What a polyketide cyclase family protein wants from a minibinder

A tryptophan on one of the target's helices offers a binder both a broad ring to lean on and a ring NH that can donate a hydrogen bond. It belongs to a Streptosporangiaceae protein of the polyketide cyclase / dehydrase and lipid transport family, in a site built from helices, strands and loops.

Target sequence: MGGREHHGTRALGALAEVAFGTASDLTRLDRWLPEGISAVPADGDAVTVRWRAGDREGETRCTVSVVPERLRLEWRAEGPAGASGWLEVGENGAGSSRVEVCLRTAGGGPGEETVDELLEQALRNLDREVGENFTAG

The binder has 64 residues and three helices, the first of which lies against the target's hydrophobic side chains.

Starting design: MKKGFSGIALLFSLFVMLSYGDLDDEASELEKKVFEAMKKGDEEKFRRYAKEFFELIEEKRRAN

In silico complex, binder last:
């Protein structure tokens, strides 16, 4: 009934297009997903996430849309409660950028503080990754 | 420094876990453990608790 929104923002030390390239690199999902859980790209901008439990399979469909002219990702998960979100990178002047993330849920999950902490951690991790890519070049 | 969760992987995991609202107490406790592992960057615990979570969710779905 009442949805919840979680927002995060962070300045990044790279041009917006570079930062977005790092933020939209979905190939990083494969290396850490649990055994029996995989993300399989589908035609177009859809990604199917398969969650396997024992000798049976459940499947949650996720749609990830890339809007490159806006440096934006949009995603929706079709789980029982549903969730959606977006990430957008914009210019922040002088060779820097700013990422903004919004995550919307139907509610009923763990405390809002934990979700916000994880969101902040994700942005810190992205900042680190952007810095690593930039200095490695 | 060891590789931790990438930013997009953490966001994706958070996104998927949150799509499973309306959890009973048992499933909710496992979800909390998954989130703690995500916060710590503990890949082993994440894999273990996530697997247990989805096994439980599937078991409960079939029981009803």
């Amino acid at each position: 009934m009442g949805g919840r929104e979680h927002h995060g923002t962070r300045a990044l030390g790279a041009l917006a297009e570079v930062a977005f390239g790092t933020a939209s690199d979905l190939t990083r999902l494969d290396r850490w997903l649990p055994e029996g859980i995989s993300a399989v790209p589908a035609d177009g901008d859809a990604v199917t996430v398969r969650w396997r439990a024992g000798d049976r399979e459940g499947e949650t469909r996720c749609t990830v849309s890339v809007v490159p002219e806006r440096l934006r990702l949009e995603w929706r998960a079709e789980g029982p409660a549903g969730a959606s979100g977006w990430l957008e990178v914009g210019e922040n002047g002088a060779g820097s950028s700013r990422v903004e993330v919004c995550l919307r849920t139907a509610g009923g999950g763990p405390g809002e503080e934990t979700v916000d902490e994880l969101l902040e951690q994700a942005l810190r991790n992205l900042d680190r990754e952007v810095g690593e890519n930039f200095t490695a070049g | 420094m060891k590789k931790g969760f990438s930013g997009i992987a953490l966001l994706f995991s958070l996104f998927v876990m949150l799509s499973y609202g309306d959890l009973d107490d048992e499933a909710s406790e496992l979800e909390k453990k998954v989130f703690e592992a995500m916060k710590k960057g503990d890949e082993e615990k994440f894999r273990r608790y996530a697997k247990e979570f989805f096994e439980l969710i599937e078991e409960k779905r079939r029981a009803n």

None of these binders has been made or tested, so every structure and outcome is computed rather than measured. Each trial mutates the best design so far and is compared with it, and only improvements are carried forward.

Q: What do G4Y and G7A do together? Binder G4, in the opening loop, has no steady target contact, while G7 in helix 1 makes a backbone hydrogen bond to target E129.

A: The pair is predicted to weaken binding greatly and is dropped. The variant cannot be placed reliably on the target, so there are no contacts to explain the loss or pin it on either mutation.

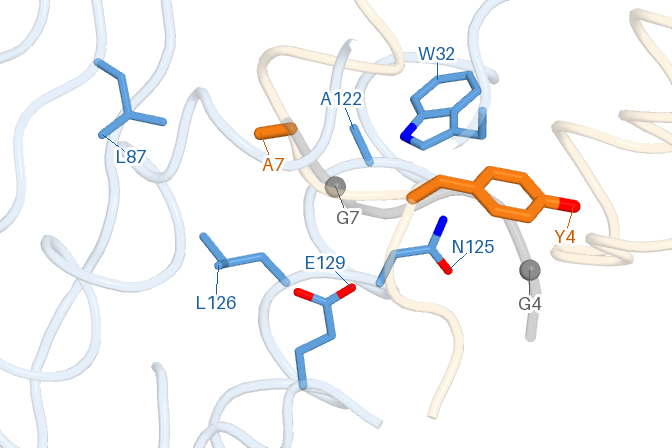
G4Y and G7A near target W32, N125, L126 and E129, with old side chains gray, new ones orange and target residues blue. Each close-up shows one of several predicted models, with close polar atoms joined by dashes; the text counts only contacts that most of the models share.

Q: What about I8S? Binder I8, in helix 1, rests against target L26.

A: Predicted binding is essentially unchanged, and I8 stays. The serine hydrogen bonds to the backbone of target D25, which may compensate for the lost hydrophobic contact.

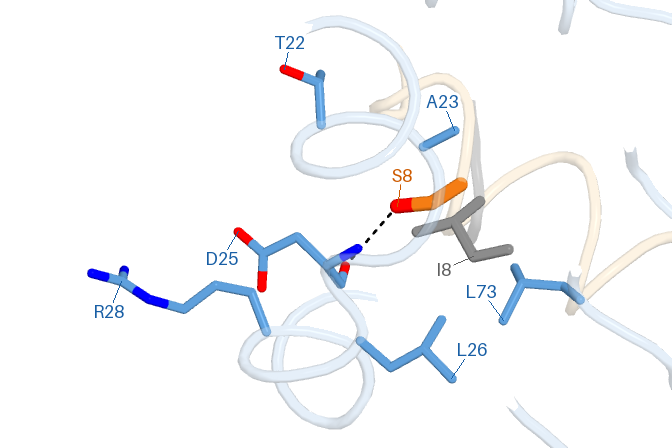
I8S beside target A23, D25 and L26.

Q: How do E31M and F46Y fare? Binder E31 in helix 2 touches target P110, and binder F46 in helix 3 lies against target P34.

A: They are predicted to be tolerated, with no gain to keep. Methionine still meets P110, while tyrosine only grazes target W32 and P34. The P110 contact apparently needs no negative charge.

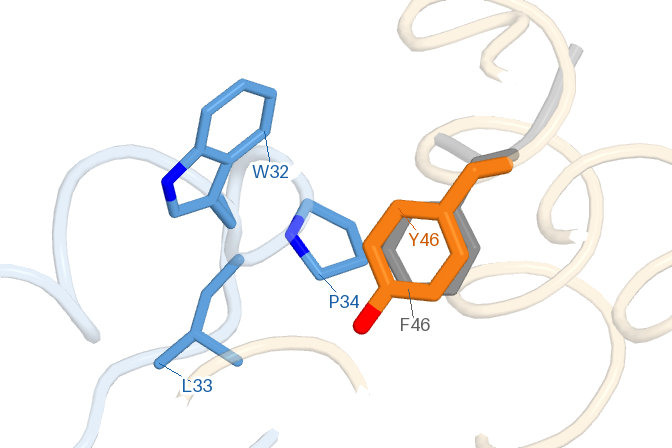
F46Y next to target W32, L33 and P34.

Q: What happens with A9F and L18Y in helix 1? Binder A9 sits against the target tryptophan W32, and binder L18 nestles among target L103, T105 and V115.

A: This combination is predicted to be severely damaging and is discarded. No dependable bound arrangement emerges. One or both aromatic rings may be too bulky for this closely surrounded helix.

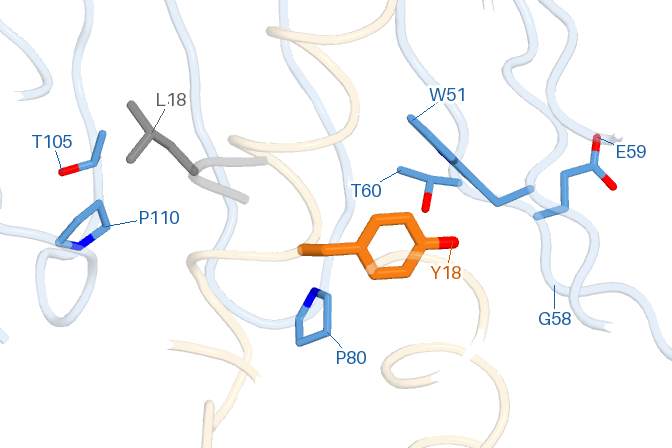
L18Y laid onto the earlier design's pose, near target W51, T60, P80 and T105.

Q: Does L10I, a change of shape at equal size, matter? Binder L10 in helix 1 contacts target Q121 and A122.

A: It is predicted to strengthen binding and joins the best design so far. Isoleucine keeps both partners and adds target L118. Branching closer to the backbone probably fits this face of the target helix more snugly.

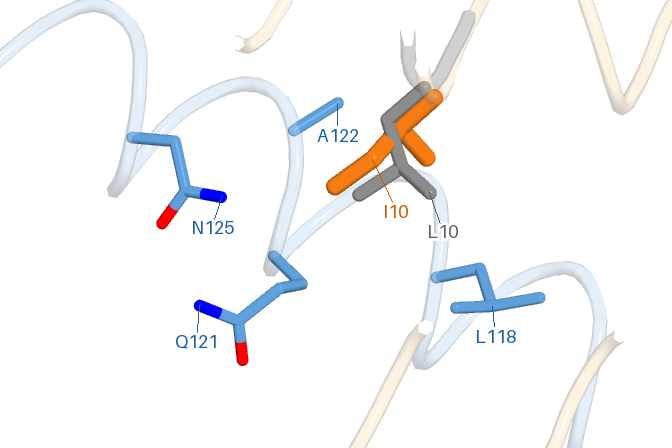
L10I against target L118, Q121 and A122.

Q: What follows from I8L and S19Q? Binder I8 now touches target L26, L29 and W75. Binder S19, late in helix 1, tucks against target A77 and hydrogen bonds with the loop backbone at G79, A81 and G82.

A: Predicted binding is reduced, and neither is kept. Leucine loses W75, while glutamine meets target W51 and A77 but gives up the loop hydrogen bonds. Glutamine may be too long for that turn, although I8L could share the blame.

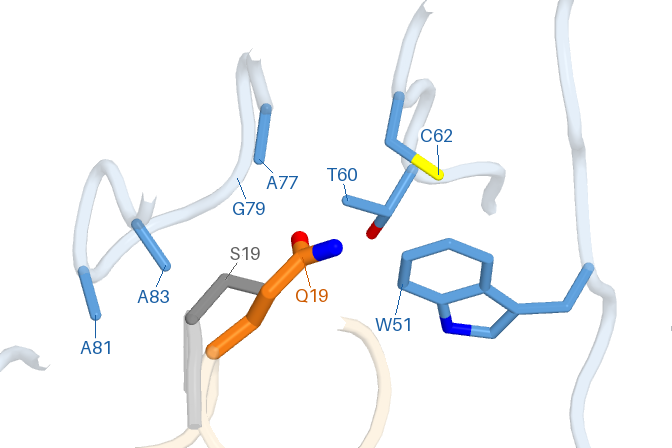
S19Q among target W51, A77, G79 and A81.

Q: What does A9H do? The binder's alanine presents just a methyl group to target W32.

A: The mutation is predicted to impair binding, so A9 stays. Histidine touches W32 and hydrogen bonds to its backbone, but binder F5 loses its own contact with that tryptophan. The larger side chain may cost more in neighboring packing than its new bond returns.

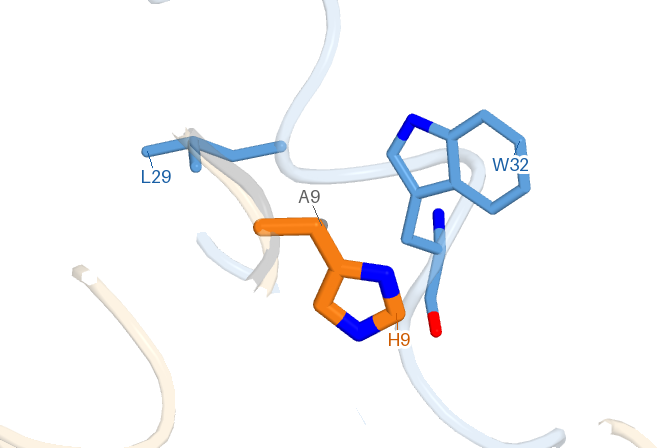
A9H beside target L29 and W32.

Q: How does I10K fare? Binder I10 lies across target L118, Q121 and A122.

A: Lysine is predicted to diminish binding and is rejected. It hydrogen bonds to Q121 and still touches A122, but loses L118. A flexible, charged chain seems a poor substitute for compact hydrophobic packing here.

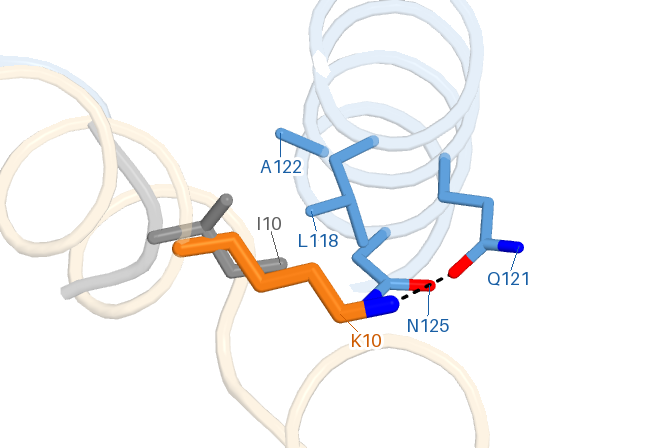
I10K near target L118, Q121 and A122.

Q: What if L14V accompanies S19Q? Binder L14, midway along helix 1, touches target L103 and L118, while binder S19 bonds to the target loop from G79 to G82.

A: The two are predicted to weaken binding and are set aside. Valine retains both partners, but glutamine again trades the loop hydrogen bonds for contact with target W51. That repetition casts suspicion on S19Q without isolating it.

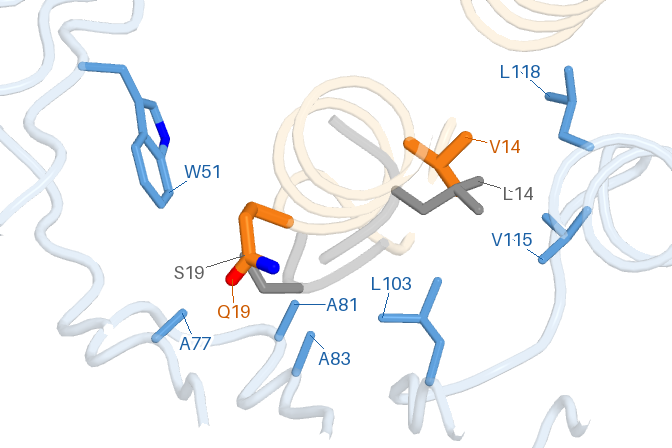
L14V and S19Q with target W51, A77, L103 and L118.

Q: What does G41E do? Binder G41, in the loop between helices 2 and 3, has no lasting contact with the target.

A: Predicted binding stays about the same, so the mutation is not adopted here. Glutamate hydrogen bonds to target Q121 and N125. Such bonds may earn little because they replace bonds to water.

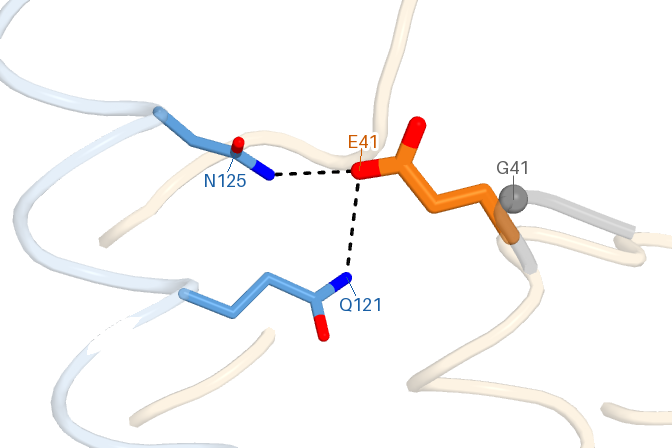
G41E facing target Q121 and N125.

Q: How do G7A, G41E and R47K behave together? Binder G7 bonds through its backbone to target E129, binder G41 has no regular partner, and binder R47 in helix 3 hydrogen bonds to the backbone of target R31.

A: The trio is predicted to boost binding, and all three are carried forward. Alanine adds packing against target A122 and L126, glutamate bonds to target Q121 and N125, and lysine keeps the R31 bond while lying along target W32 and P34. Since G41E alone makes little difference, the gain likely comes from the new packing at 7 or 47, or from the combination.

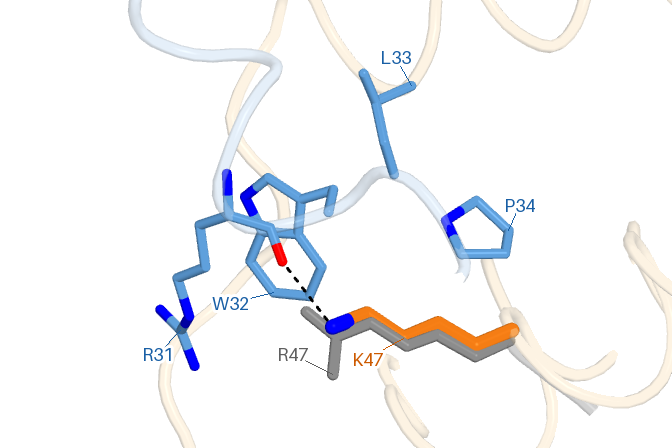
R47K alongside target R31, W32 and P34.

Q: What about A9H with S19Q? Binder A9 touches target W32, and binder S19 sits against target A77 and bonds to the adjoining loop.

A: Predicted binding is reduced, and both are dropped. Histidine still meets W32, but glutamine retains only A77. Both positions may favor small residues, though their shares of the loss cannot be separated.

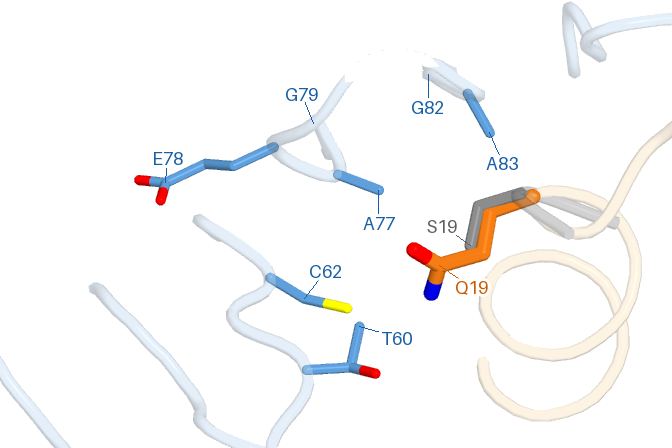
S19Q near target A77, G79 and G82.

Q: Does K32R make a difference? Binder K32, in helix 2, leans on target P110.

A: The swap is predicted to be tolerated but offers no advantage, so K32 remains. Arginine finds no consistent partner, suggesting that this P110 contact contributes little.

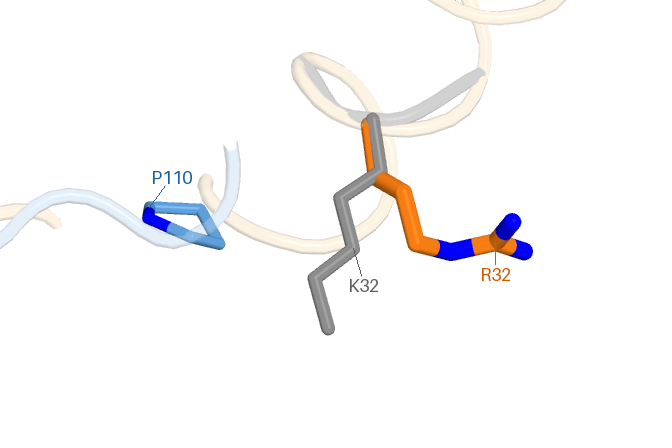
K32R near target P110.

Q: What comes of G4Y, A9H and K51L? Binder G4 only brushes target W32, N125 and R128, binder A9 rests on W32, and binder K51 in helix 3 hardly reaches target E35.

A: Predicted binding is roughly unchanged, and the set is not kept. Tyrosine lies along target N125, R128, E129 and E132, hydrogen bonding to E132. Histidine stays on W32, and leucine finds target I37. These new contacts may offset the cost that A9H shows alone.

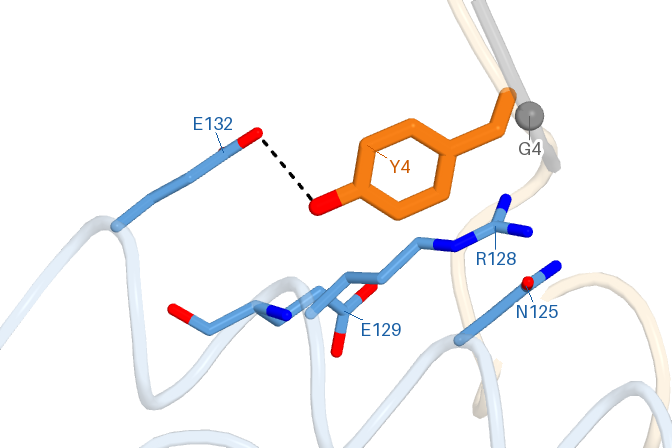
G4Y along target N125, R128, E129 and E132.

Q: How do A7G and L14I fare? Binder A7 contacts target A122 and L126, and binder L14 sits among target L103, L118 and L119.

A: They are predicted to impair binding, so A7 and L14 stay. Glycine keeps the backbone bond to target E129 but loses the methyl group's packing, while isoleucine exchanges target L119 for V115. Either change could loosen the fit of helix 1.

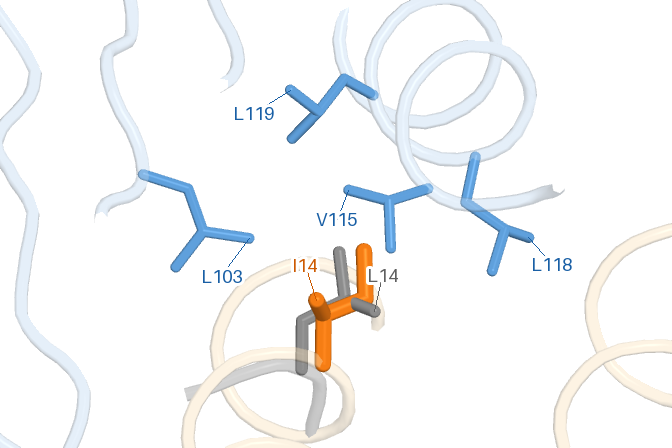
L14I among target L103, V115, L118 and L119.

Q: What do F5Y, I10M and K39N do? Binder F5, in the opening loop, touches target W32, and binder I10 spans target L118, Q121 and A122. Binder K39 in helix 2 meets target T114 and L118 and forms a salt bridge with E117.

A: The set is predicted to be damaging and is discarded. Tyrosine and methionine keep their predecessors' partners, whereas asparagine exchanges the salt bridge and packing for hydrogen bonds to target Q121. Losing lysine's reach and charge is a plausible cause, though the other mutations may contribute.

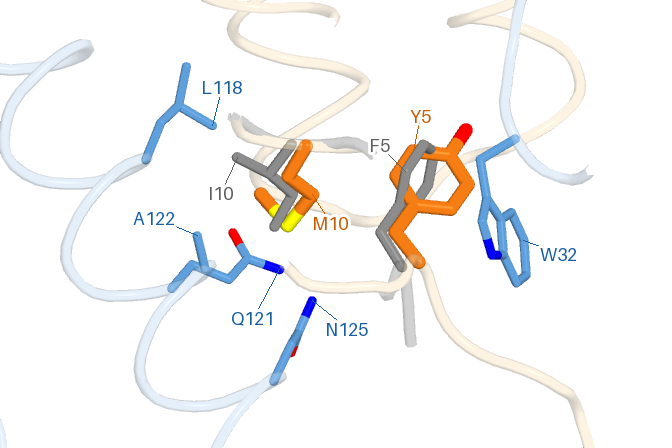
F5Y and I10M with target W32, L118, Q121 and A122.

Q: What if K3F accompanies K39N? Binder K3, in the opening loop, has no settled contact, while binder K39 pairs with target E117 and touches T114 and L118.

A: This pair is predicted to diminish binding and is not kept. Phenylalanine merely skims target R31 and E132, and asparagine makes only faint contacts, with no salt bridge. Binder S19 also loses some of its loop hydrogen bonds. K39N is again a suspect, but is not tested alone.

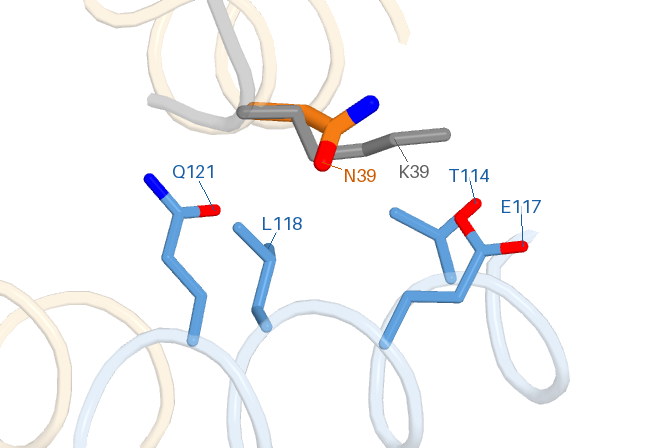
K39N beside target T114, E117, L118 and Q121.

Q: What happens with G4Y and I8S? Binder G4 lightly touches target W32, N125 and R128, and binder I8 contacts target L26, R28, L29 and W75.

A: The pair is predicted to improve binding, and both are kept. Tyrosine again covers target N125, R128, E129 and E132 and hydrogen bonds to E132, while serine has only glancing contact with target A23, D25 and L29. The ring's broad contact is the likelier source of the gain, but the smaller residue at 8 may help it settle.

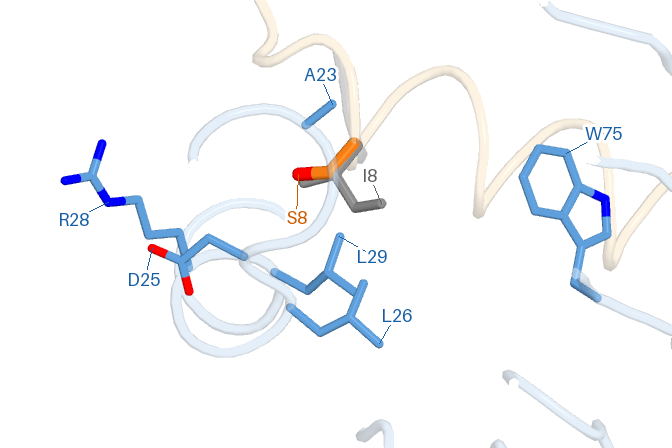
I8S near target A23, D25, L26 and L29.

That variant is the best design overall. It carries G4Y, G7A, I8S, L10I, G41E and R47K, and its predicted binding is greatly improved over the start, with a confidently modelled interface.

Final design: MKKYFSASAILFSLFVMLSYGDLDDEASELEKKVFEAMKKEDEEKFKRYAKEFFELIEEKRRAN

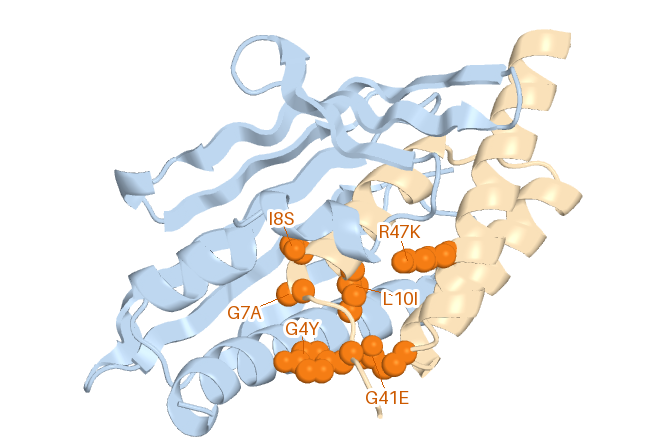
The whole final complex, with the target pale blue, the binder pale orange and side chains that differ from the start as orange spheres.

The predictions favor a binder whose first helix fits closely into the target's hydrophobic surface. That means alanine at binder position 7 against target A122 and L126, isoleucine at 10 reaching target L118, and leucine at 14 among target L103, L118 and L119. Binder L11, F12, F15 and L18 complete this face, though none is varied alone. Small residues appear to suit binder position 9, against target W32, and position 19, where serine lies close enough to bond with the target's loop backbone. Position 8 accepts serine as well as isoleucine.

Around that core, the favored binder lays Y4 along the target helix from N125 to E132, pairs K39 with target E117, bonds E41 to target Q121 and N125, and rests K47 on target W32 and P34. Context matters, since G4Y and G7A are predicted to be very damaging together in the starting design, yet both belong to the final one.

The predictions argue most directly against histidine at binder position 9 and lysine at 10. On the evidence of combined mutations, they also disfavor glutamine at 19, asparagine at 39, and aromatic rings at 9 and 18 together. Above all, they discourage gaining a hydrogen bond at the expense of close packing.